The target was an acylphosphatase, with this sequence: MSEEKRVKLVIFGIVQGVFYRTSAIKEAKMLTIVGWIKNRSDSSVECIAEGTRSNLEKFISWCKNGPPHAKVERIDVEWLEPTNEFTNFEIKYY

The starting nanobody, numbered sequentially along its chain, was: QVQLVESGGGLVQAEGSLRLSCLVSGDISSDYLLGWYRQAPGKQREFVARINYYGYTSYADSVRGRFTISKDNSKKTLYLQMGSLQPEDTAVYYCRLNSYGAYWGQGTQVTVSS

Computed backbone of the complex, before any changes:
């Protein structure tokens, strides 16, 4: 699967309590991306996403802006090999 | 037990059209992802198109504008309408389902003659 990839994102800034995760679900669904997104205790947002490289690049670009009230200061991006374990894109609460 | 059965492959002249079908049987999750992949001789299997439970679609750049993915939920069938076919589209085409796991069909041969 040469064009399918996995990415881990850690998103820093004003990104919790601003509908970031719910907006990301909408974006991921439109790009046919699967994985999960969660709030971290350090106020960042962590995401695992799998999809085509092209769609993941679009998703990362969206994540740099986020929803209207978010202020994204930095995103740490790690490209990984896909595990193909996911069927949807959902919020993780743990 | 999920099964995926592709059909509709064959020999076609360049600029021609084909429609592939994939019949999906068994228990599948909501929030599934269905897609088409292809493998040409001597090449790695590559993504062609996918459609999720909600109907959103994505296409490989090489097929955008020429191929259309769709599904018929009542018939549990995934389709790939292929138009403006070229010799480089020659490949075995595979149906894939992401549900409770990843599942593949056996593939259907598409051959485009010049």

All structures and binding effects described here were computed, not measured.

## Variant 1: positions 31 and 56

The binder received leucine in place of Asp31 in CDR1 and glycine in place of Tyr56 in CDR2. Asp31 had hydrogen-bonded to target Asn88, while Tyr56 had rested against the target's helical Lys29 and Met30. Predicted binding was greatly reduced, and the starting design remained the baseline. No reliable binding pose emerged. Losing either the polar partner or the ring could have been responsible.

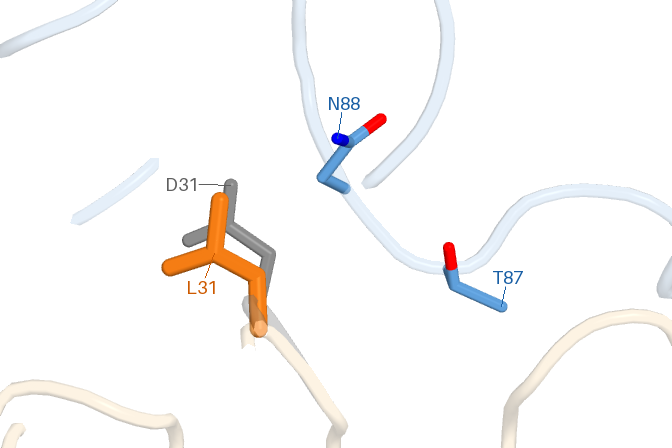
Leucine in place of Asp31, overlaid on the earlier pose near target Thr87 and Asn88, with the old side chain gray, the new one orange and target residues blue. The close-ups each come from a single predicted structure, whose polar contacts are dashed; a bond that most other predictions lack is treated as absent in the text.

## Variant 2: position 52

This variant had aspartate in place of Asn52, a CDR2 residue that hydrogen-bonded to the backbone of target Lys29. The calculation disfavored it, and it was dropped. The complex could not be placed with confidence. Asparagine can donate a hydrogen bond to a backbone carbonyl and charged aspartate cannot, which may explain the loss.

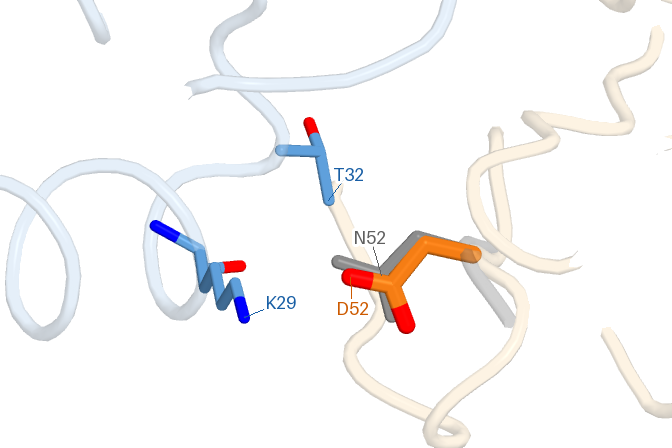
Aspartate in place of Asn52, overlaid on the earlier pose near target Lys29 and Thr32.

## Variant 3: position 54

Arginine was tried in place of Tyr54 in CDR2, which had both leaned on and hydrogen-bonded to target Lys29. The result was far inferior by the score, leaving the baseline as it was. The model gave no dependable pose, perhaps because a positive charge beside a lysine was a poor substitute for the ring.

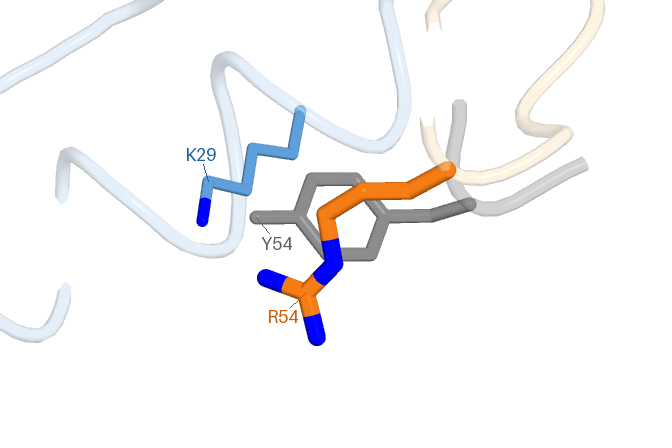
Arginine in place of Tyr54, with target Lys29.

## Variant 4: position 96

The change was lysine in place of Arg96, a CDR3 residue that only grazed target Asn84. Predicted binding was essentially unchanged, and arginine was retained. Lysine made the same light contact, and binder Ser58 gained a hydrogen bond to the backbone of target Leu31. Either long, positive side chain apparently served here.

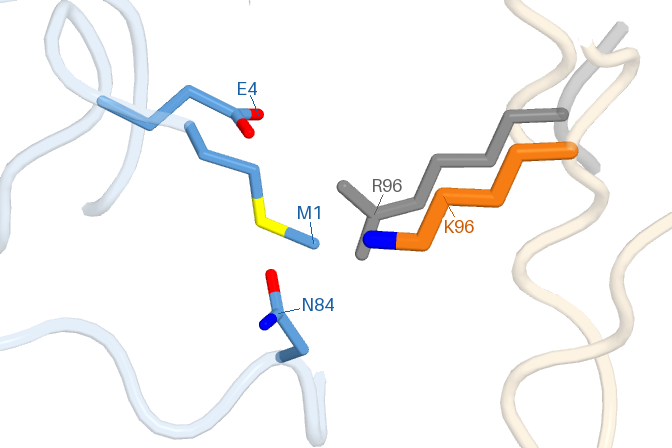
Lysine in place of Arg96, with target Met1, Glu4 and Asn84.

## Variant 5: positions 34 and 53

This variant combined methionine in place of Leu34 in CDR1 with glutamine in place of Tyr53 in CDR2. Neither original residue had contacted the target consistently. Predicted binding improved, and both changes entered the baseline. Met34 still made no regular contact, Gln53 brushed target Thr87, and binder Tyr54 lost its hydrogen bond to target Lys29. These contacts did not explain the gain, and this comparison could not separate the two changes.

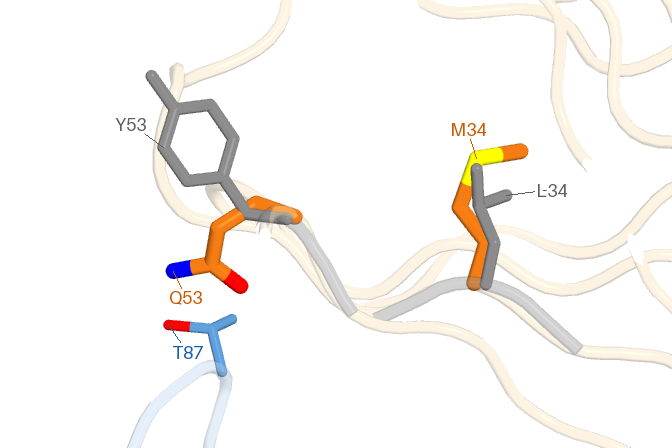
Glutamine in place of Tyr53 and methionine in place of Leu34, with target Thr87.

## Variant 6: position 57

Serine was introduced in place of Thr57, a CDR2 residue in slight contact with target Thr32. The calculation favored it, and it was carried forward. Serine kept the hydroxyl and the same slight contact, so the interface offered no evident reason why shedding a methyl group helped.

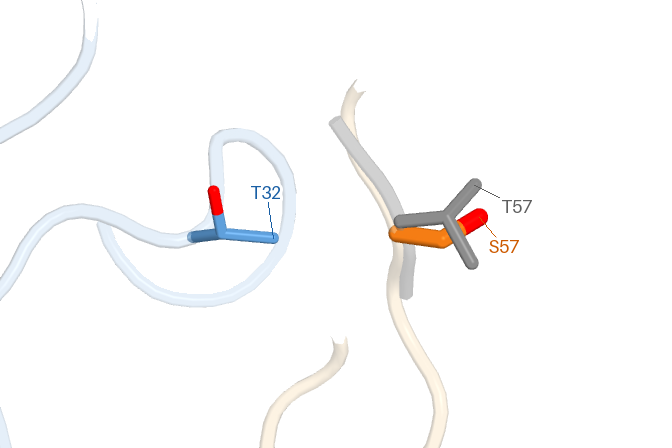
Serine in place of Thr57, with target Thr32.

## Variant 7: positions 31 and 98

The changes were tyrosine in place of Asp31 and arginine in place of Asn98 in CDR3. Asp31 had hydrogen-bonded to target Asn88, and Asn98 to the backbone of the target's loop residues Asn84 and Phe86. The pair was strongly disfavored by the calculation and was discarded. Arg98 formed salt bridges with target Glu4 and Glu50 and a hydrogen bond to Asn84, but Tyr31 had no lasting contact. The new charge pairs apparently did not make up for the original hydrogen bonds, although neither change was tested alone.

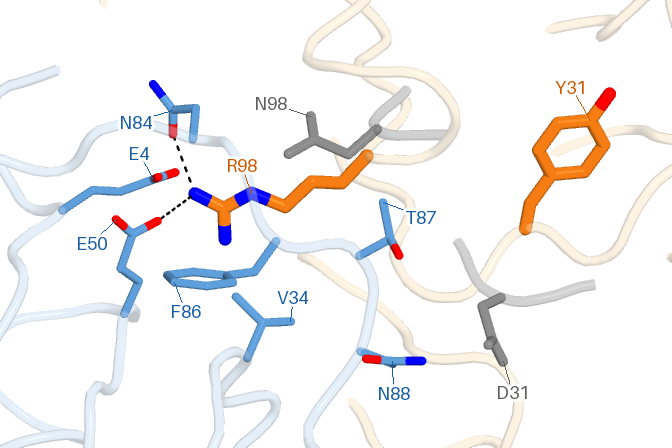
Arginine in place of Asn98 and tyrosine in place of Asp31, with target Glu4, Glu50, Asn84, Phe86 and Asn88 among the residues drawn.

## Variant 8: position 102

This variant carried leucine in place of Ala102, a CDR3 residue with no persistent target contact. It was superior by the score and became the baseline. Leu102 just reached target Asn84, while binder Arg96 stopped packing against that residue and binder Asp61 came near the like-charged target Glu3. The larger side chain may have filled space at the interface edge, though the contact was too light to be sure.

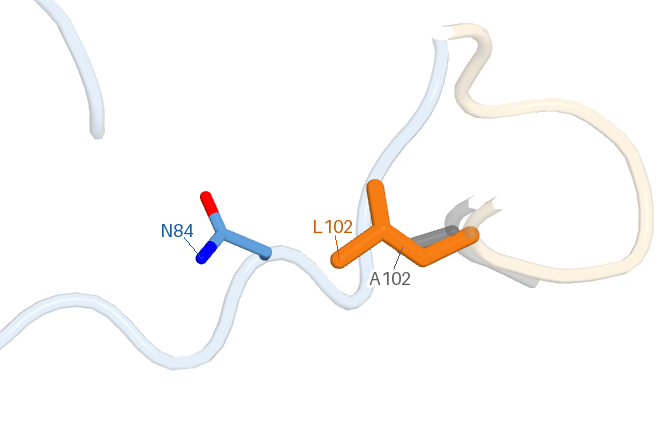
Leucine in place of Ala102, with target Asn84.

## Variant 9: position 99

Aspartate was tested in place of Ser99 in CDR3, which lightly touched target Thr87. Predicted binding was reduced, so serine stayed. Asp99 kept that touch, and binder Leu102 settled against target Asn84. A charge with no partner may have been costly, but the contacts showed no clear cause.

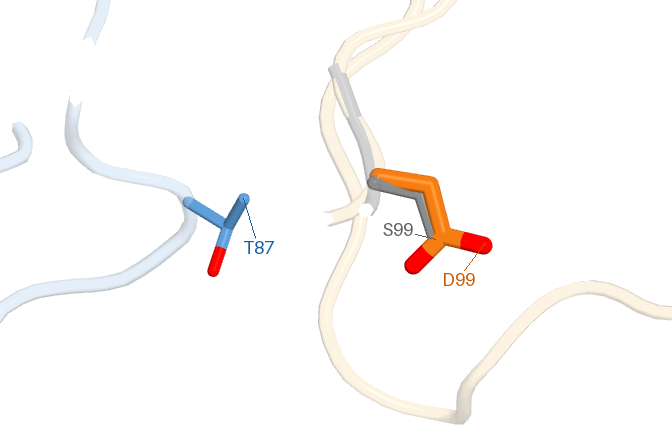
Aspartate in place of Ser99, with target Thr87.

## Variant 10: position 33

The binder was given valine in place of Leu33, a CDR1 residue that skimmed Val34 on a target strand. The calculation heavily disfavored the change, and it was not kept. Valine still skimmed the same residue, but the binder's framework Phe47 lost contact with target Glu4, and binder Arg64 approached the like-charged target Lys58. These distant effects suggested that the shorter, branched side chain had shifted how the nanobody sat.

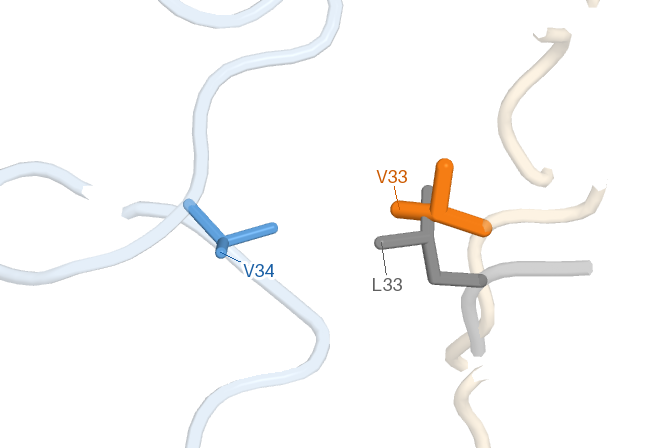
Valine in place of Leu33, with target Val34.

## Variant 11: position 56

Here glutamate stood in place of Tyr56, whose ring had lain against target Lys29 and Met30. Predicted binding was sharply reduced, and the baseline held. Glu56 touched both residues but formed no salt bridge with the lysine, and binder Asp31 lost its hydrogen bond to target Asn88. This patch probably needed a broad nonpolar face more than an opposite charge.

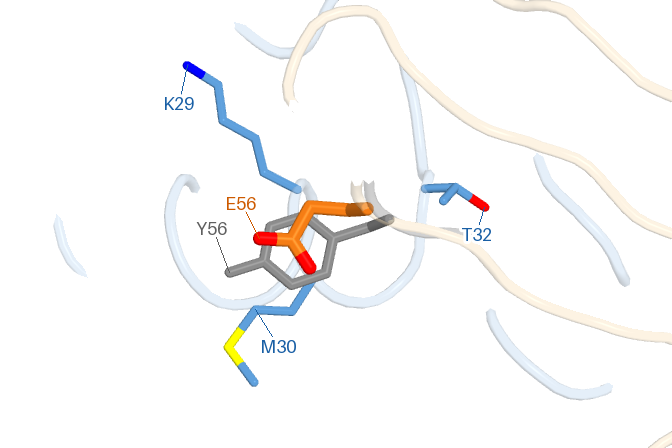
Glutamate in place of Tyr56, with target Lys29, Met30 and Thr32.

## Variant 12: position 53

Tyrosine was restored in place of Gln53, which by then grazed target Thr87 and Asn88. The reversion was inferior by the score, so glutamine remained. Tyr53 again made no consistent contact. This isolated position 53 and supported a contribution from glutamine, whose flexible amide may have suited the polar target loop better. The contribution of binder Met34 remained unknown.

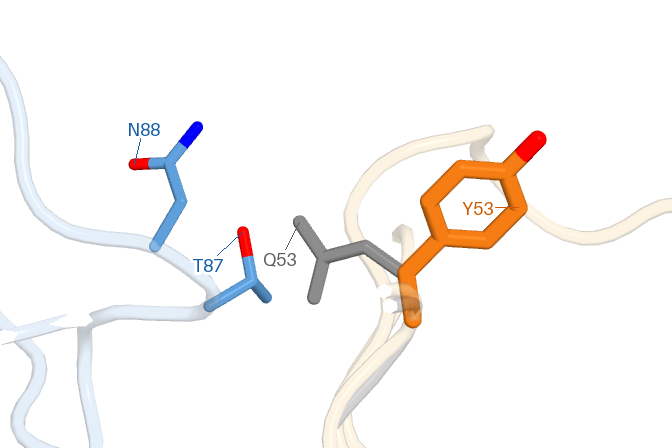
Tyrosine in place of Gln53, with target Thr87 and Asn88.

## Variant 13: position 56

Phenylalanine in place of Tyr56 removed the hydroxyl from the ring that covered target Lys29 and Met30. The calculation had no real preference, and tyrosine stayed in the baseline. Phe56 covered the same residues, suggesting that the ring did the work and the hydroxyl was dispensable.

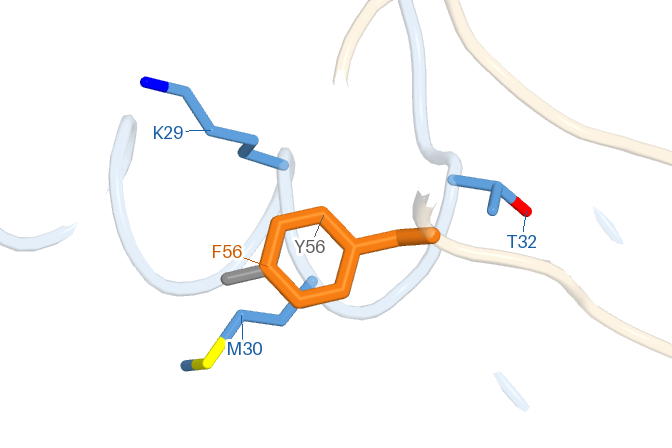
Phenylalanine in place of Tyr56, with target Lys29, Met30 and Thr32.

## Variant 14: position 56

Valine in place of Tyr56 put a small aliphatic side chain where the ring had met target Lys29 and Met30. This proved far inferior by the score and was set aside. Val56 contacted target Met30 and Thr32 but no longer Lys29, and binder Tyr54 lost a hydrogen bond it had been making to target Asn88. Hydrophobicity alone seemed insufficient without an aromatic ring's reach and flat surface.

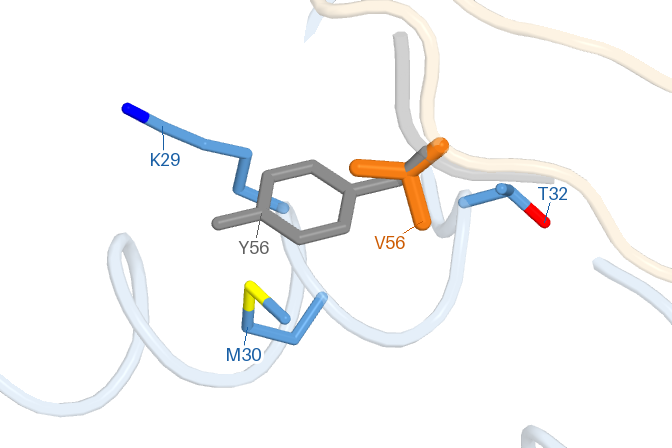
Valine in place of Tyr56, with target Lys29, Met30 and Thr32.

## Variant 15: position 52

This variant had alanine in place of Asn52, the binder's link to the backbone of target Lys29. A large reduction in predicted binding followed, and asparagine was kept. Ala52 made no stable contact, and the bond from binder Tyr54 to target Asn88 also disappeared. Together with the aspartate result, this pointed to a need for the amide's hydrogen-bond donor.

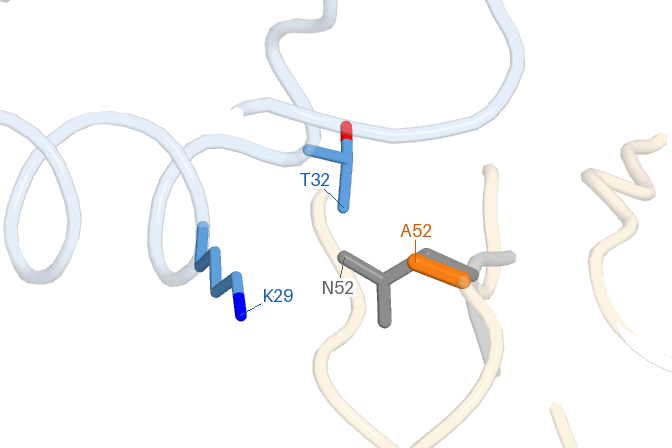
Alanine in place of Asn52, with target Lys29 and Thr32.

## Variant 16: positions 31 and 99

Glutamate in place of Asp31 was paired with aspartate in place of Ser99. Asp31 had packed against and hydrogen-bonded to target Asn88, close to the like-charged Glu90, while Ser99 had brushed target Thr87. The calculation disfavored the pair, and neither was adopted. Glu31 kept the hydrogen bond and the nearby like charge but lost the packing, and Asp99 still brushed Thr87. Because Asp99 had been disfavored alone, the loss could not be assigned to Glu31.

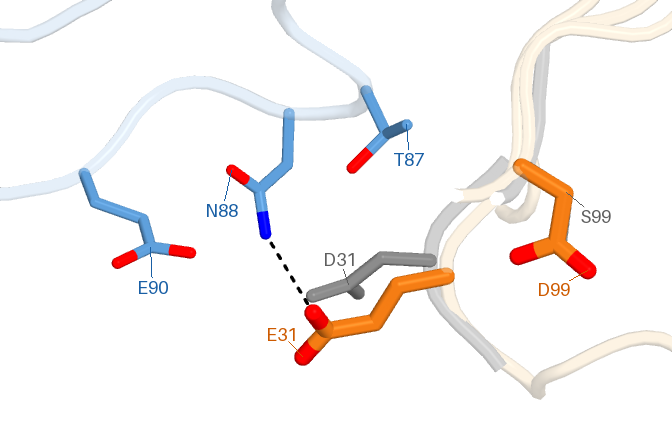
Glutamate in place of Asp31 and aspartate in place of Ser99, with target Thr87, Asn88 and Glu90.

## Variant 17: positions 50 and 54

CDR2 received tyrosine in place of Arg50 and lysine in place of Tyr54. Arg50 had formed a salt bridge with target Glu4 and a hydrogen bond to the backbone of Thr32, while Tyr54 had spanned target Lys29 and Asn88. Predicted binding was greatly reduced, so the baseline stood. No trustworthy pose was found. Removing the salt bridge and putting a positive charge beside target Lys29 were both plausible causes.

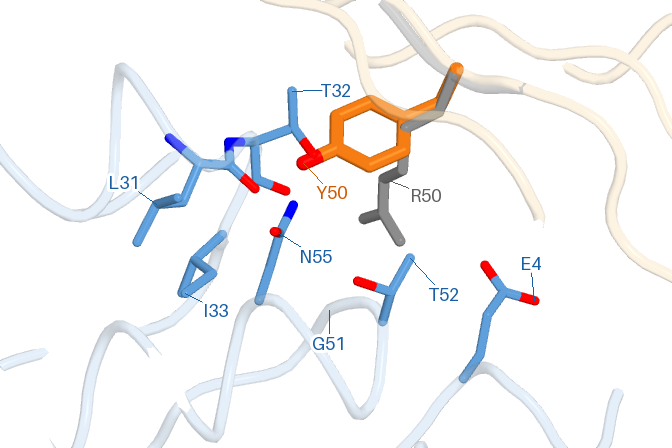
Tyrosine in place of Arg50, overlaid on the earlier pose among target residues including Glu4, Thr32, Thr52 and Asn55.

## Variant 18: positions 31 and 96

The changes were lysine in place of Asp31, the partner of target Asn88, and glutamine in place of Arg96, which lightly contacted target Glu4 and Asn84. The variant was far inferior by the score and was dropped. Lys31 formed a salt bridge with target Glu90 but gave up Asn88, and Gln96 lost regular contact with the target. Either loss may have outweighed the new charge pair.

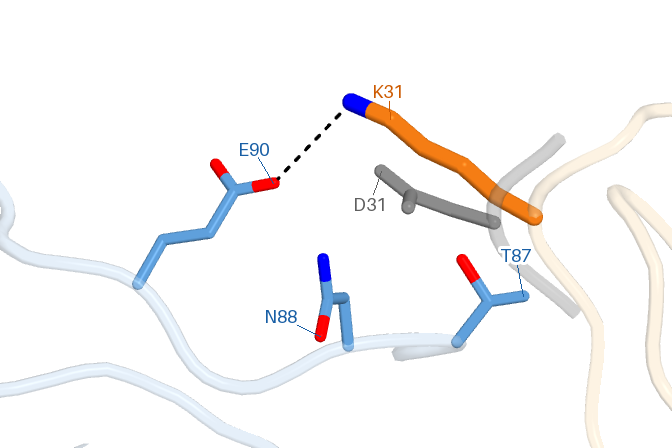
Lysine in place of Asp31, with target Thr87, Asn88 and Glu90.

## Variant 19: position 54

Arginine in place of Tyr54 was tried on the updated baseline, where the tyrosine rested on target Lys29 and hydrogen-bonded to Asn88. The calculation strongly disfavored it, and tyrosine was retained. Arg54 still lay against Lys29 but did not bond to Asn88. Binder Asp31 gained a salt bridge with target Lys29, while binder Asn98 lost its hydrogen bond to the backbone of target Asn84. As before, a positive side chain seemed ill-suited beside the lysine.

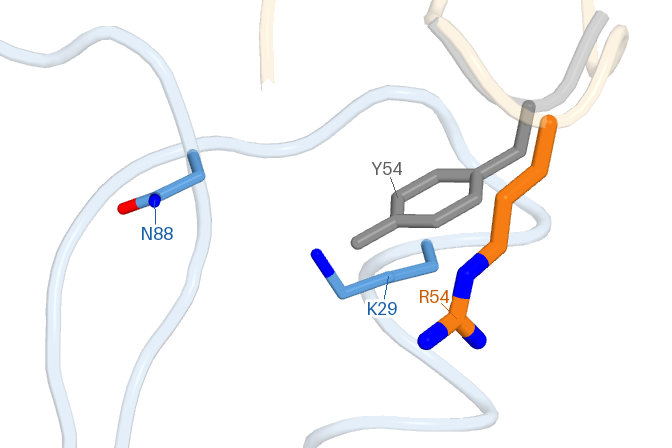
Arginine in place of Tyr54, with target Lys29 and Asn88.

## The resulting design

The best design was variant 8, which carried Met34, Gln53, Ser57 and Leu102. It was far superior to the start by the score, and its interface was predicted with confidence.

Its sequence was: QVQLVESGGGLVQAEGSLRLSCLVSGDISSDYLMGWYRQAPGKQREFVARINQYGYSSYADSVRGRFTISKDNSKKTLYLQMGSLQPEDTAVYYCRLNSYGLYWGQGTQVTVSS

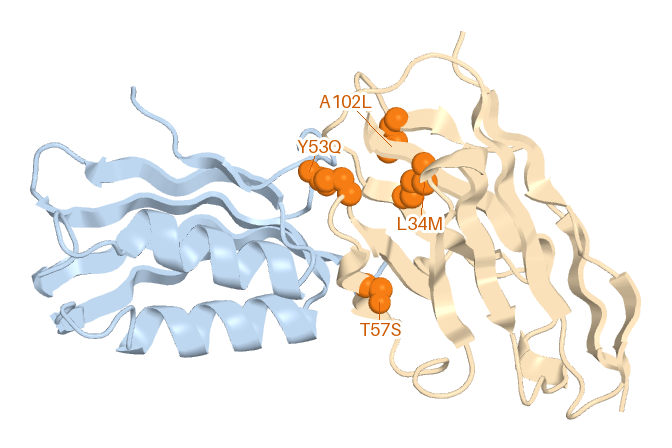
The whole final complex, with the target pale blue, the binder pale orange and the side chains that differ from the start as orange spheres.

## What the predictions favored

At the target's helical Lys29 and Met30, the predictions favored an aromatic ring at binder position 56, either tyrosine or phenylalanine. They also favored Asn52 for its backbone hydrogen bond, and Tyr54 to link target Lys29 with Asn88. Along the target loop from Asn84 to Asn88, the binder's short polar Asp31 and Asn98 supplied hydrogen bonds, although both were changed only alongside other residues.

Binder Arg50 and the framework residues Tyr37 and Phe47 engaged target Glu4, and binder Ser58 hydrogen-bonded to target Thr32 and Asn55. Their importance was inferred from the modelled contacts, as none was changed alone. The gains came from positions with little or no direct contact, where glutamine at 53, serine at 57 and leucine at 102 were preferred.

The predictions argued against small or acidic side chains at binder position 56, a positive charge at 54, loss of the amide at 52, valine at 33 and aspartate at 99. Variants that gained salt bridges while giving up hydrogen bonds to the target loop were all strongly disfavored.